The target is a DUF6488 family protein from Chitinimonas, possibly a single domain of it.

Target sequence: MKLWKQTLIGTLFALSTLAAHAHGNHGDEEPISKDGATARGNKVIEMLVDSKKLQLSWKMTSAKEISSRDTPNGPVWVVSYQNPAESDTAKRTLYIFLDDVGNYLGANHTGTL

Starting antibody Fv (heavy chain H: and light chain L:, each numbered sequentially): VH: EVQLQESGPSLVKPSQTLSLTCSVTGDSSKKSAWSWIRKFPGNKLEYMGYITKKGKGGYHPSLKSRISITRDTSKNQHYLQLSSVTTEDTATYYCANLHRGYWGEGTLVTVSA VL: DIVLTQSPATLSVTPGDSVSLSCRASQSVFNLLHWYQQKSHESPRLLIKYGSKLASGIPSRFSGSGSGTDFTLSINSVETEDFGMYFCQQGLLPPFTFGGGTKLEIK

Backbone model:
């Protein structure tokens, strides 16, 4: 078991416990900033490369566009990356989706969540 | 504690505009999003749309030509207007903060000639 | 629109039984799937957010699992106050649709 998986599990328990002690303030955590979302997106790139889900060349990319979509269930951050080293043009843009506090939700090449 | 209360007419004639108010108490958050949801006879829920305290929002595409959601932040109130109603708009209407899990009590609106 | 299909439509059980309710999305919603309970003459209540996170004040007999397209709400040892409607809702893309619901009723 990789260390970061256990750390994420422990972090989730701590966050859930803290939210319970905060008298139902589960949605009161402040959203991360645009810069925070960029930093989290970069971390996700590293994670996906390390787990062999992306080519190593993706580590050399930087965020191209950062936006948020306001949703009634909270904001969703979208951080895009572009990698000209990908031979498949449909896979040259990667969109990383984060929740309002920066937790990784998923990624795809279409930008449609 | 956050509380939501819907108010407005319980009977509306076809072709008229349905207008409802959601009054919110106990919410100090400046980043809340407030949704309108309706429940049809037969227990089907339909998401209608939302608005934030900053005035950003979105509507269900099938309602987009008939719906308006607005707010008055000084009164902590949010408003639903649905134009050109038919008997198929008969439903219980709720306002909600889906992110934090708060719902109003709901108000039944009947559209009848 | 993302269609959420809930099954079964009705589930008749005796208090003390353990049950599972299904919600299937027409496309991946990742973990942006939330569960609500609505008892007769009450407003909906948030049970589970993000597929598996128990909402504040919800008893631990409720749990959620799944990601992508297939999601399950589980109730371990149903209590008499649990009877009512259960809805899933996706928070990924507008319109942020609800499922058709599952009615949990006493056998």
């Amino acid at each position: 078991m990789k260390l970061w998986k256990q750390t994420l599990i422990g972090t989730l328990f701590a966050l859930s416990t803290l939210a319970a002690h905060a008298h139902g303030n589960h949605g009161d955590e402040e959203p991360i900033s645009k810069d925070g979302a960029t930093a989290r997106g970069n971390k996700v790139i590293e994670m996906l490369v390390d787990s062999k889900k992306l080519q190593l060349s993706w580590k050399m990319t930087s965020a191209k566009e950062i936006s948020s979509r306001d949703t009634p269930n909270g904001p969703v951050w979208v951080v895009s990356y572009q990698n000209p080293a990908e031979s498949d043009t449909a896979k040259r843009t990667l969109y990383i989706f984060l929740d309002d506090v920066g937790n990784y939700l998923g990624a795809n090449h279409t930008g449609t969540l | 504690e956050v509380q939501l209360q819907e108010s407005g007419p319980s009977l509306v004639k076809p072709s008229q505009t349905l207008s409802l108010t959601c009054s919110v108490t106990g919410d100090s958050s400046k980043k809340s999003a407030w949704s309108w949801i309706r429940k049809f006879p037969g227990n089907k829920l339909e998401y209608m749309g939302y608005i934030t305290k900053k005035g950003k929002g979105g509507y269900h595409p099938s309602l987009k030509s008939r719906i308006s959601i607005t707010r008055d932040t000084s009164k902590n109130q949010h408003y639903l207007q649905l134009s050109s109603v038919t008997t198929e708009d008969t439903a219980t209407y709720y306002c909600a903060n889906l992110h934090r899990g708060y719902w109003g009590e709901g108000t039944l609106v009947t559209v009848s000639a | 629109d993302i269609v959420l299909t809930q099954s079964p439509a009705t589930l008749s059980v005796t208090p003390g039984d353990s049950v599972s309710l299904s919600c299937r999305a027409s496309q991946s919603v990742f973990n942006l799937l939330h569960w609500y309970q609505q008892k007769s003459h009450e407003s909906p209540r948030l049970l589970i957010k993000y597929g598996s996170k128990l909402a504040s004040g919800i008893p631990s007999r409720f749990s959620g699992s799944g990601s992508g397209t297939d999601f399950t709400l589980s109730i371990n040892s149903v209590e008499t106050e649990d009877f009512g409607m259960y809805f899933c809702q996706q928070g990924l893309l507008p319109p942020f649709t609800f499922g058709g619901g599952t009615k949990l009723e006493i056998k």

All structures and binding effects described here came from computer prediction, not from laboratory measurement.

The first variant, L:L92F with L:F96Y, was annotated as affinity-preserving in the prediction. Both mutations lay in CDR-L3, one introducing an aromatic ring and the other adding a hydroxyl to an existing ring. Neither the starting design nor the variant could be placed reliably on the target, so there were no contacts to compare. The start remained the parent sequence, meaning the best design so far.

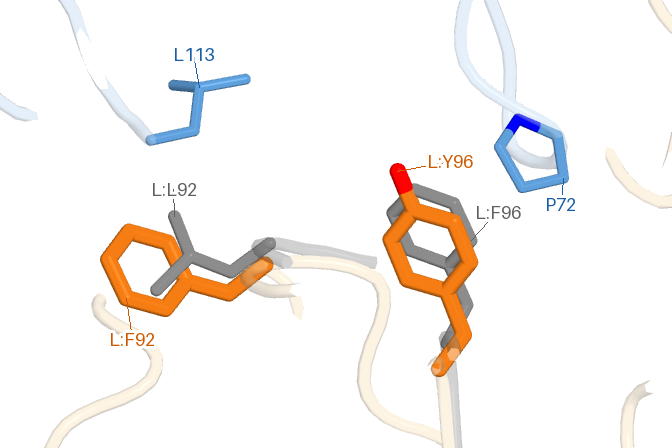
L:L92F and L:F96Y near target Pro72 and Leu113, with old side chains in gray, new ones in orange and target residues in blue. Dashes in these pictures mark polar contacts in a single prediction; the discussion ignores those that don't recur across predictions.

L:L93Y with L:F96W was evaluated for its effect on binding, and the computed call was neutral. Larger aromatic side chains in CDR-L3 left the binding mode undefined, and neither was kept.

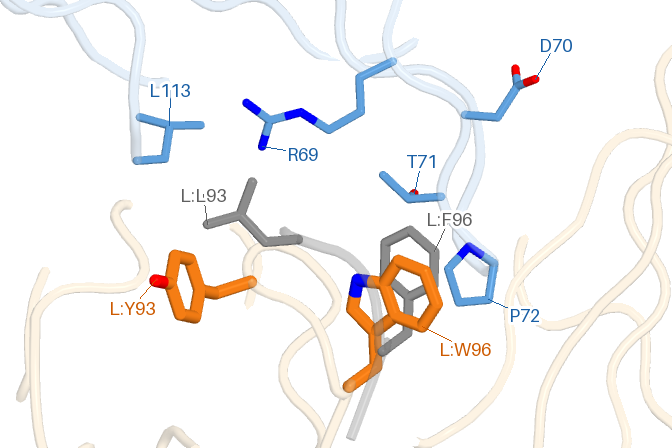
L:L93Y and L:F96W with target Arg69, Asp70, Thr71, Pro72 and Leu113.

The variant carrying H:L98A and L:L92A behaved in the model as a compromised binder. It trimmed one leucine in each CDR3 to a methyl group. Losing nonpolar surface may have mattered, but with no dependable pose before or after, contacts could not explain the decline. Both leucines stayed.

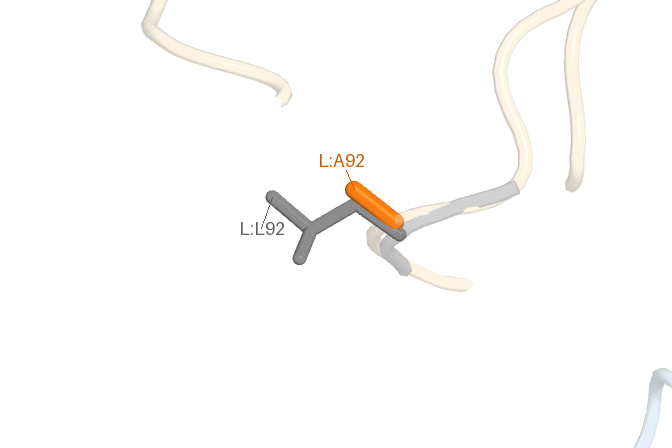
L:L92A, with no target residue close enough to be drawn.

H:R100H with L:L92F could be thought of as a neutral change for predicted binding. Replacing a charged CDR-H3 arginine with a mostly uncharged histidine, alongside the CDR-L3 phenylalanine tried earlier, still gave no settled pose. The parent sequence was unchanged.

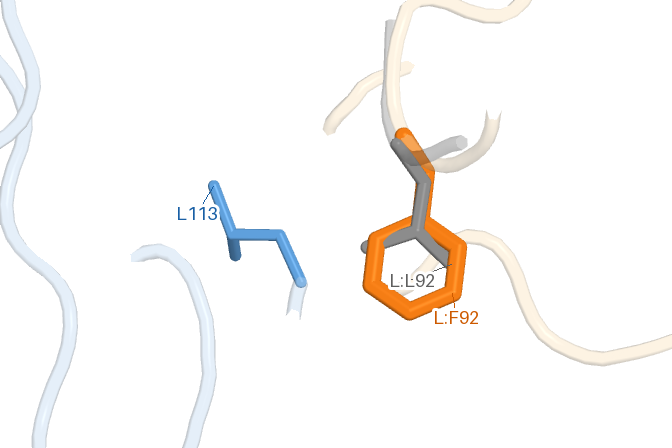
L:L92F with target Leu113.

Against the parent sequence, the variant with L:F30L and L:L32F won on predicted affinity by a wide margin. Exchanging these two CDR-L1 side chains produced a well-defined complex where there had been none. L:Leu30 lay against target Phe97 and Gly106, while L:Phe32 touched Val76, Phe97, Leu105 and Leu113.

These target residues formed a nonpolar patch, mostly on strands, and a broad ring probably covered it well. The binder's composition was unchanged, so what counted was where each side chain sat. The two mutations were carried forward together.

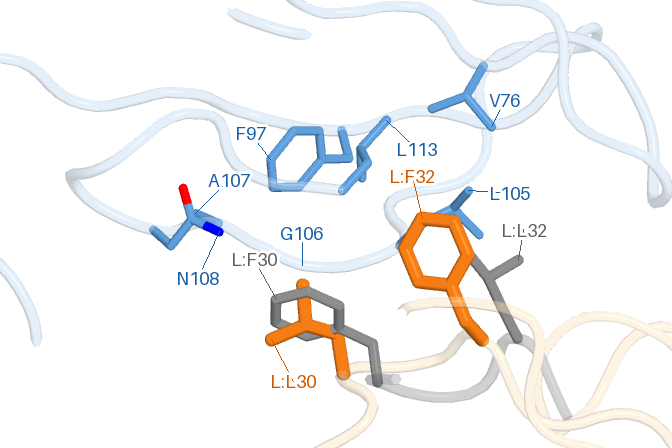
L:F30L and L:L32F with target Val76, Phe97, Leu105, Gly106, Ala107, Asn108 and Leu113.

Variant H:T52N with L:G91P was annotated as strongly affinity-lowering in the prediction. H:Thr52 in CDR-H2 had made no consistent contact, and L:Gly91 in CDR-L3 had only grazed target Asn73. After mutation, the complex was no longer well defined. Proline restricts the backbone far more than glycine and may have distorted the loop, though its effect was not tested alone. The pair was discarded.

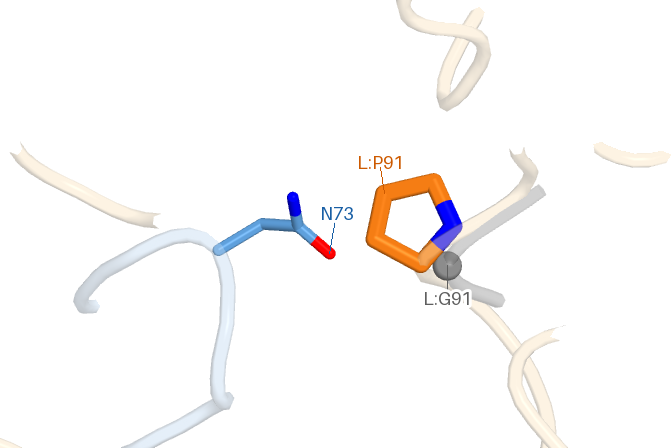
L:G91P with target Asn73.

For H:A33Y with H:H99R, the computed call on binding was highly unfavorable. In CDR-H1, H:Ala33 had just brushed target Thr71 and Pro72, whereas the tyrosine packed against Asp70 and Thr71 and hydrogen-bonded to Asp70. In CDR-H3, H:His99 had made a backbone-to-backbone hydrogen bond with Pro72, bonded to the Asn73 backbone and rested on Asn73, Gly74 and Pro75. The arginine still touched Asn73 and Gly74 and gained a salt bridge to Asp100, but lacked both hydrogen bonds.

The binder also shifted, and L:His34 and L:Lys49 lost their hydrogen bonds to Asn73. The new polar contacts apparently did not repay a looser hold on this target loop, and the variant was dropped.

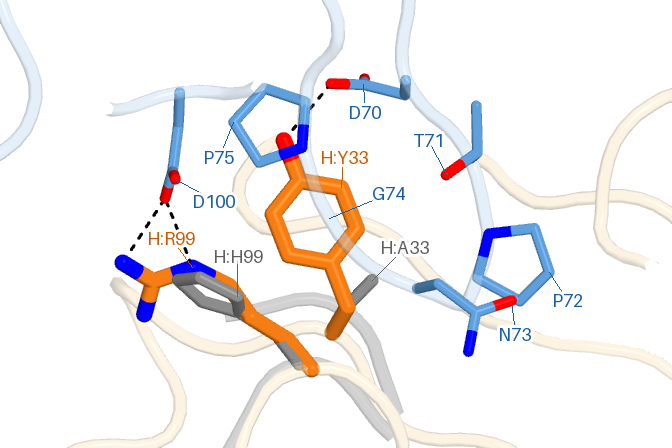
H:H99R and H:A33Y with target Asp70 through Pro75 and Asp100.

The H:L98Y and L:L54I variant behaved as a severely compromised binder in the model. H:Leu98 in CDR-H3 had fitted against target Pro72 and Asn73, while L:Leu54 in CDR-L2 had made only glancing contact with His26. The variant had no reliable pose. A bulky tyrosine may have crowded the target loop, although the isoleucine could also have contributed. Neither was retained.

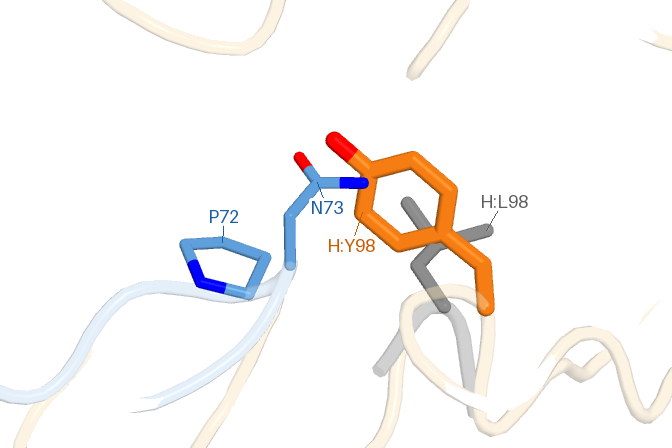
H:L98Y with target Pro72 and Asn73.

H:A33L with L:S56A amounted to an upgrade in predicted binding. Where H:Ala33 had scarcely reached target Thr71 and Pro72, leucine packed against both and against Asp70. In CDR-L2, L:Ser56 had grazed His26, and the alanine made no lasting contact. The gain came despite the loss of the L:His34 hydrogen bond to Asn73. A medium-sized nonpolar side chain filling spare room at H:33 was the likelier cause, and both mutations entered the parent sequence.

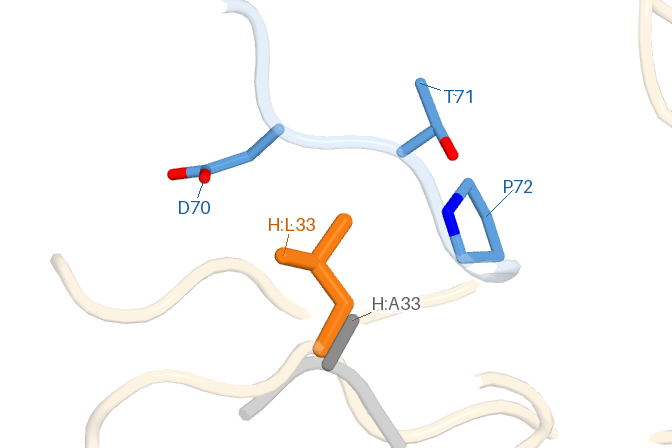
H:A33L with target Asp70, Thr71 and Pro72.

Against the parent sequence, L:Y50K with L:G91S lost heavily on predicted affinity. L:Tyr50 in CDR-L2 had hydrogen-bonded to the backbone of target Asn73 and packed against Asp99 and Leu105, and L:Gly91 had lightly touched Asn73. The variant could not be docked with confidence. Lysine might seem suited to a site near an aspartate, but it lacks the ring that probably bridged these surfaces. L:91 may also have needed glycine's small size or flexibility, as both its replacements appeared in much weaker predicted binders. The parent sequence stood.

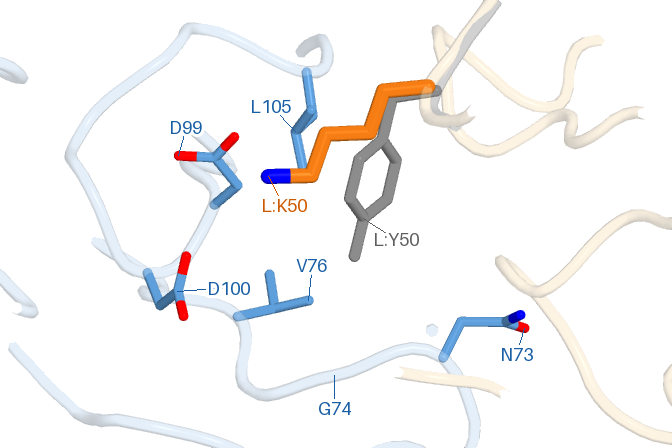
L:Y50K with target Asn73, Gly74, Val76, Asp99, Asp100 and Leu105.

Variant L:F32L with L:F96Y was annotated as sharply lowering the computed affinity. L:Phe32 had covered target Val76, Phe97, Leu105 and Leu113, but the restored leucine reached only Leu105. L:96 packed against Pro72 as either phenylalanine or tyrosine. The pose moved, and H:His99 gained a hydrogen bond to Asp100. The reduced coverage of the nonpolar patch suggested that the ring at L:32 was important, and both phenylalanines were kept.

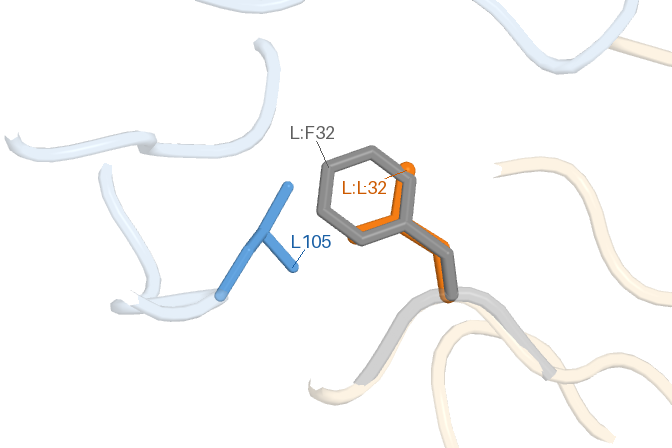
L:F32L with target Leu105.

H:L33P with L:L93W was evaluated next, and the predicted effect was very unfavorable. H:Leu33 had packed along target Asp70, Thr71 and Pro72, and L:Leu93 against Leu113. With the mutations, no trustworthy pose remained. Proline could have shortened the reach of CDR-H1 or bent its backbone, and tryptophan could have been too large beside Leu113. These possibilities could not be separated, and the variant was set aside.

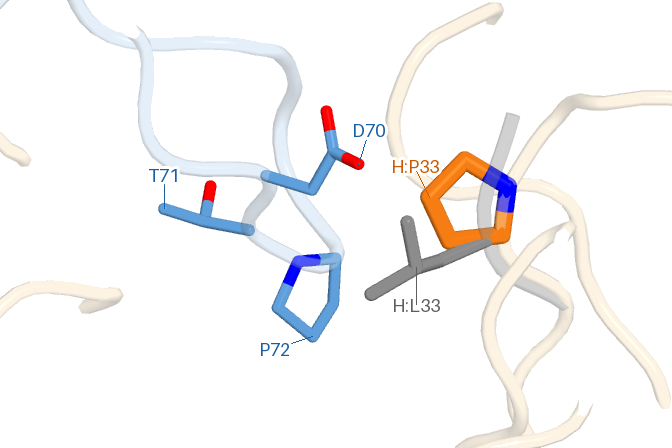
H:L33P with target Asp70, Thr71 and Pro72.

The variant combining H:K53H and L:F32Y behaved as a much poorer binder in the prediction. H:Lys53 in CDR-H2 had formed a salt bridge with target Asp70, whereas histidine made no stable contact. L:Tyr32 kept Val76 and Leu105 but left Phe97 and Leu113, instead packing against Thr71 and Asn73 and hydrogen-bonding to Thr71 and the Gly74 backbone.

In the shifted pose, H:His99 and L:Tyr50 bonded to Asp100 and L:Leu30 touched Leu105. However, H:Leu33 lost its packing on Asp70, H:Tyr50 on Pro72 and H:Leu98 on Asn73. The added hydroxyl may have drawn the ring toward polar partners while the missing charge loosened the heavy chain. Neither mutation was adopted.

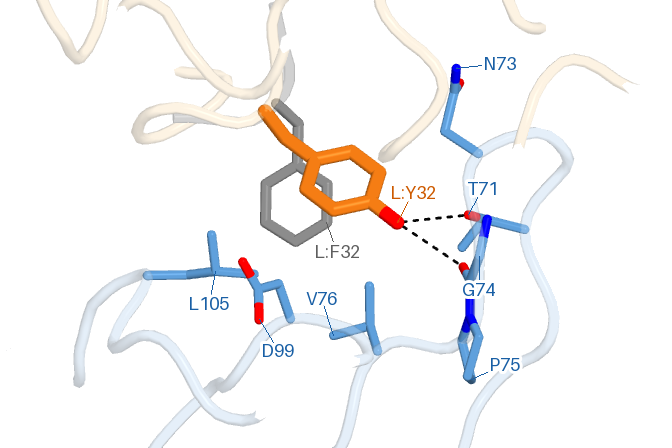
L:F32Y with target Thr71, Asn73, Gly74, Pro75, Val76, Asp99 and Leu105.

H:H99L with L:L93I was best thought of as a major downgrade to modelled binding. H:His99 had held target Pro72 through Pro75 by hydrogen bonds and packing, and L:Leu93 had touched Leu113. The variant lacked a dependable pose. Together with the arginine result, this hinted that histidine's compact, polar ring suited the loop, although both replacements had come with a second mutation. The parent sequence was retained.

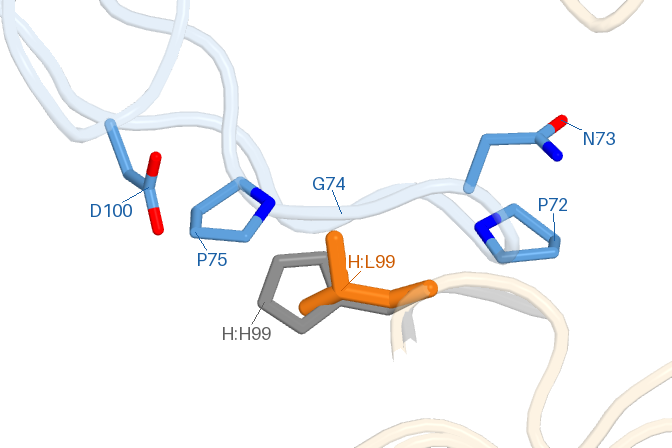
H:H99L with target Pro72, Asn73, Gly74, Pro75 and Asp100.

Against the parent sequence, H:T52D with L:K53R won on predicted affinity. In CDR-L2, L:Lys53 had only skimmed target Asp99, Val101 and Asn103. Arginine formed salt bridges with Glu29, Asp99 and Asp100 and packed against Val101, probably because its broad guanidinium group can engage several carboxylates at once. H:52 made no consistent target contact as either threonine or aspartate, but its neighbor H:Lys53 gained packing on Asp70, so an indirect contribution was possible. Both mutations were kept.

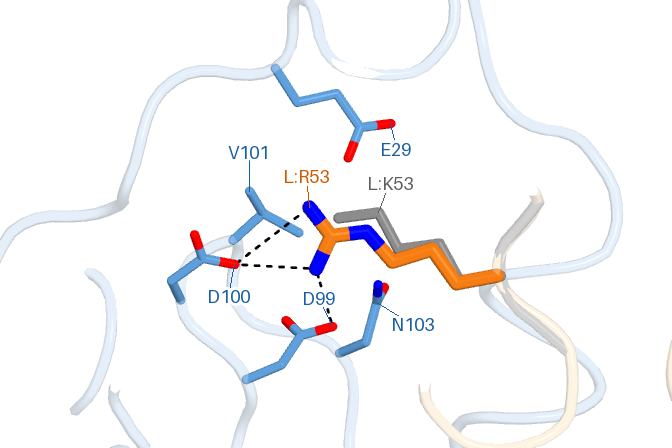
L:K53R with target Glu29, Asp99, Asp100, Val101 and Asn103.

This variant was the best overall, with a confidently modelled interface and far better predicted binding than the start. It carried H:A33L, H:T52D, L:F30L, L:L32F, L:K53R and L:S56A.

Final sequence: VH: EVQLQESGPSLVKPSQTLSLTCSVTGDSSKKSLWSWIRKFPGNKLEYMGYIDKKGKGGYHPSLKSRISITRDTSKNQHYLQLSSVTTEDTATYYCANLHRGYWGEGTLVTVSA VL: DIVLTQSPATLSVTPGDSVSLSCRASQSVLNFLHWYQQKSHESPRLLIKYGSRLAAGIPSRFSGSGSGTDFTLSINSVETEDFGMYFCQQGLLPPFTFGGGTKLEIK

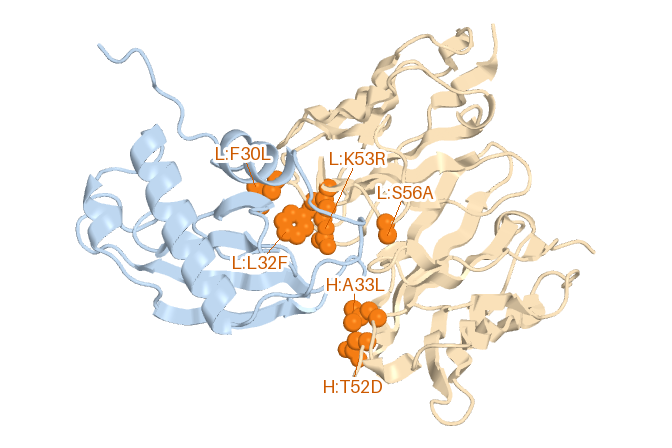
The whole final complex, with the target in pale blue, the binder in pale orange and side chains that differ from the start as orange spheres.

The predictions favored a binder that engaged three features of the target. The first was the nonpolar patch around Val76, Phe97, Leu105 and Leu113, which suited phenylalanine at L:32, supported by leucines at L:30 and L:92. Beside them, L:Asn31 hydrogen-bonded to the backbone of Tyr104 and Leu105.

The second was the stretch from Asp70 to Pro75, which called for a close fit. Leucines at H:33 and H:98 and aromatic rings at H:47, H:50 and L:96 surrounded Pro72, and H:His99 bonded to its backbone. L:Tyr50 and L:Gln89 hydrogen-bonded to Asn73, with L:His34 packed against it. The third was acidic surface, matched by lysine at H:53 for Asp70 and arginine at L:53 for Glu29, Asp99 and Asp100.

With the caution that mutations were always tested in pairs, the predictions argued against leucine or tyrosine at L:32, large aromatics or proline at H:33, tyrosine at H:98, and replacing H:Lys53, H:His99, L:Tyr50 or L:Gly91. They favored new polar contacts when the existing packing was preserved, and disfavored those that came with a shift away from it.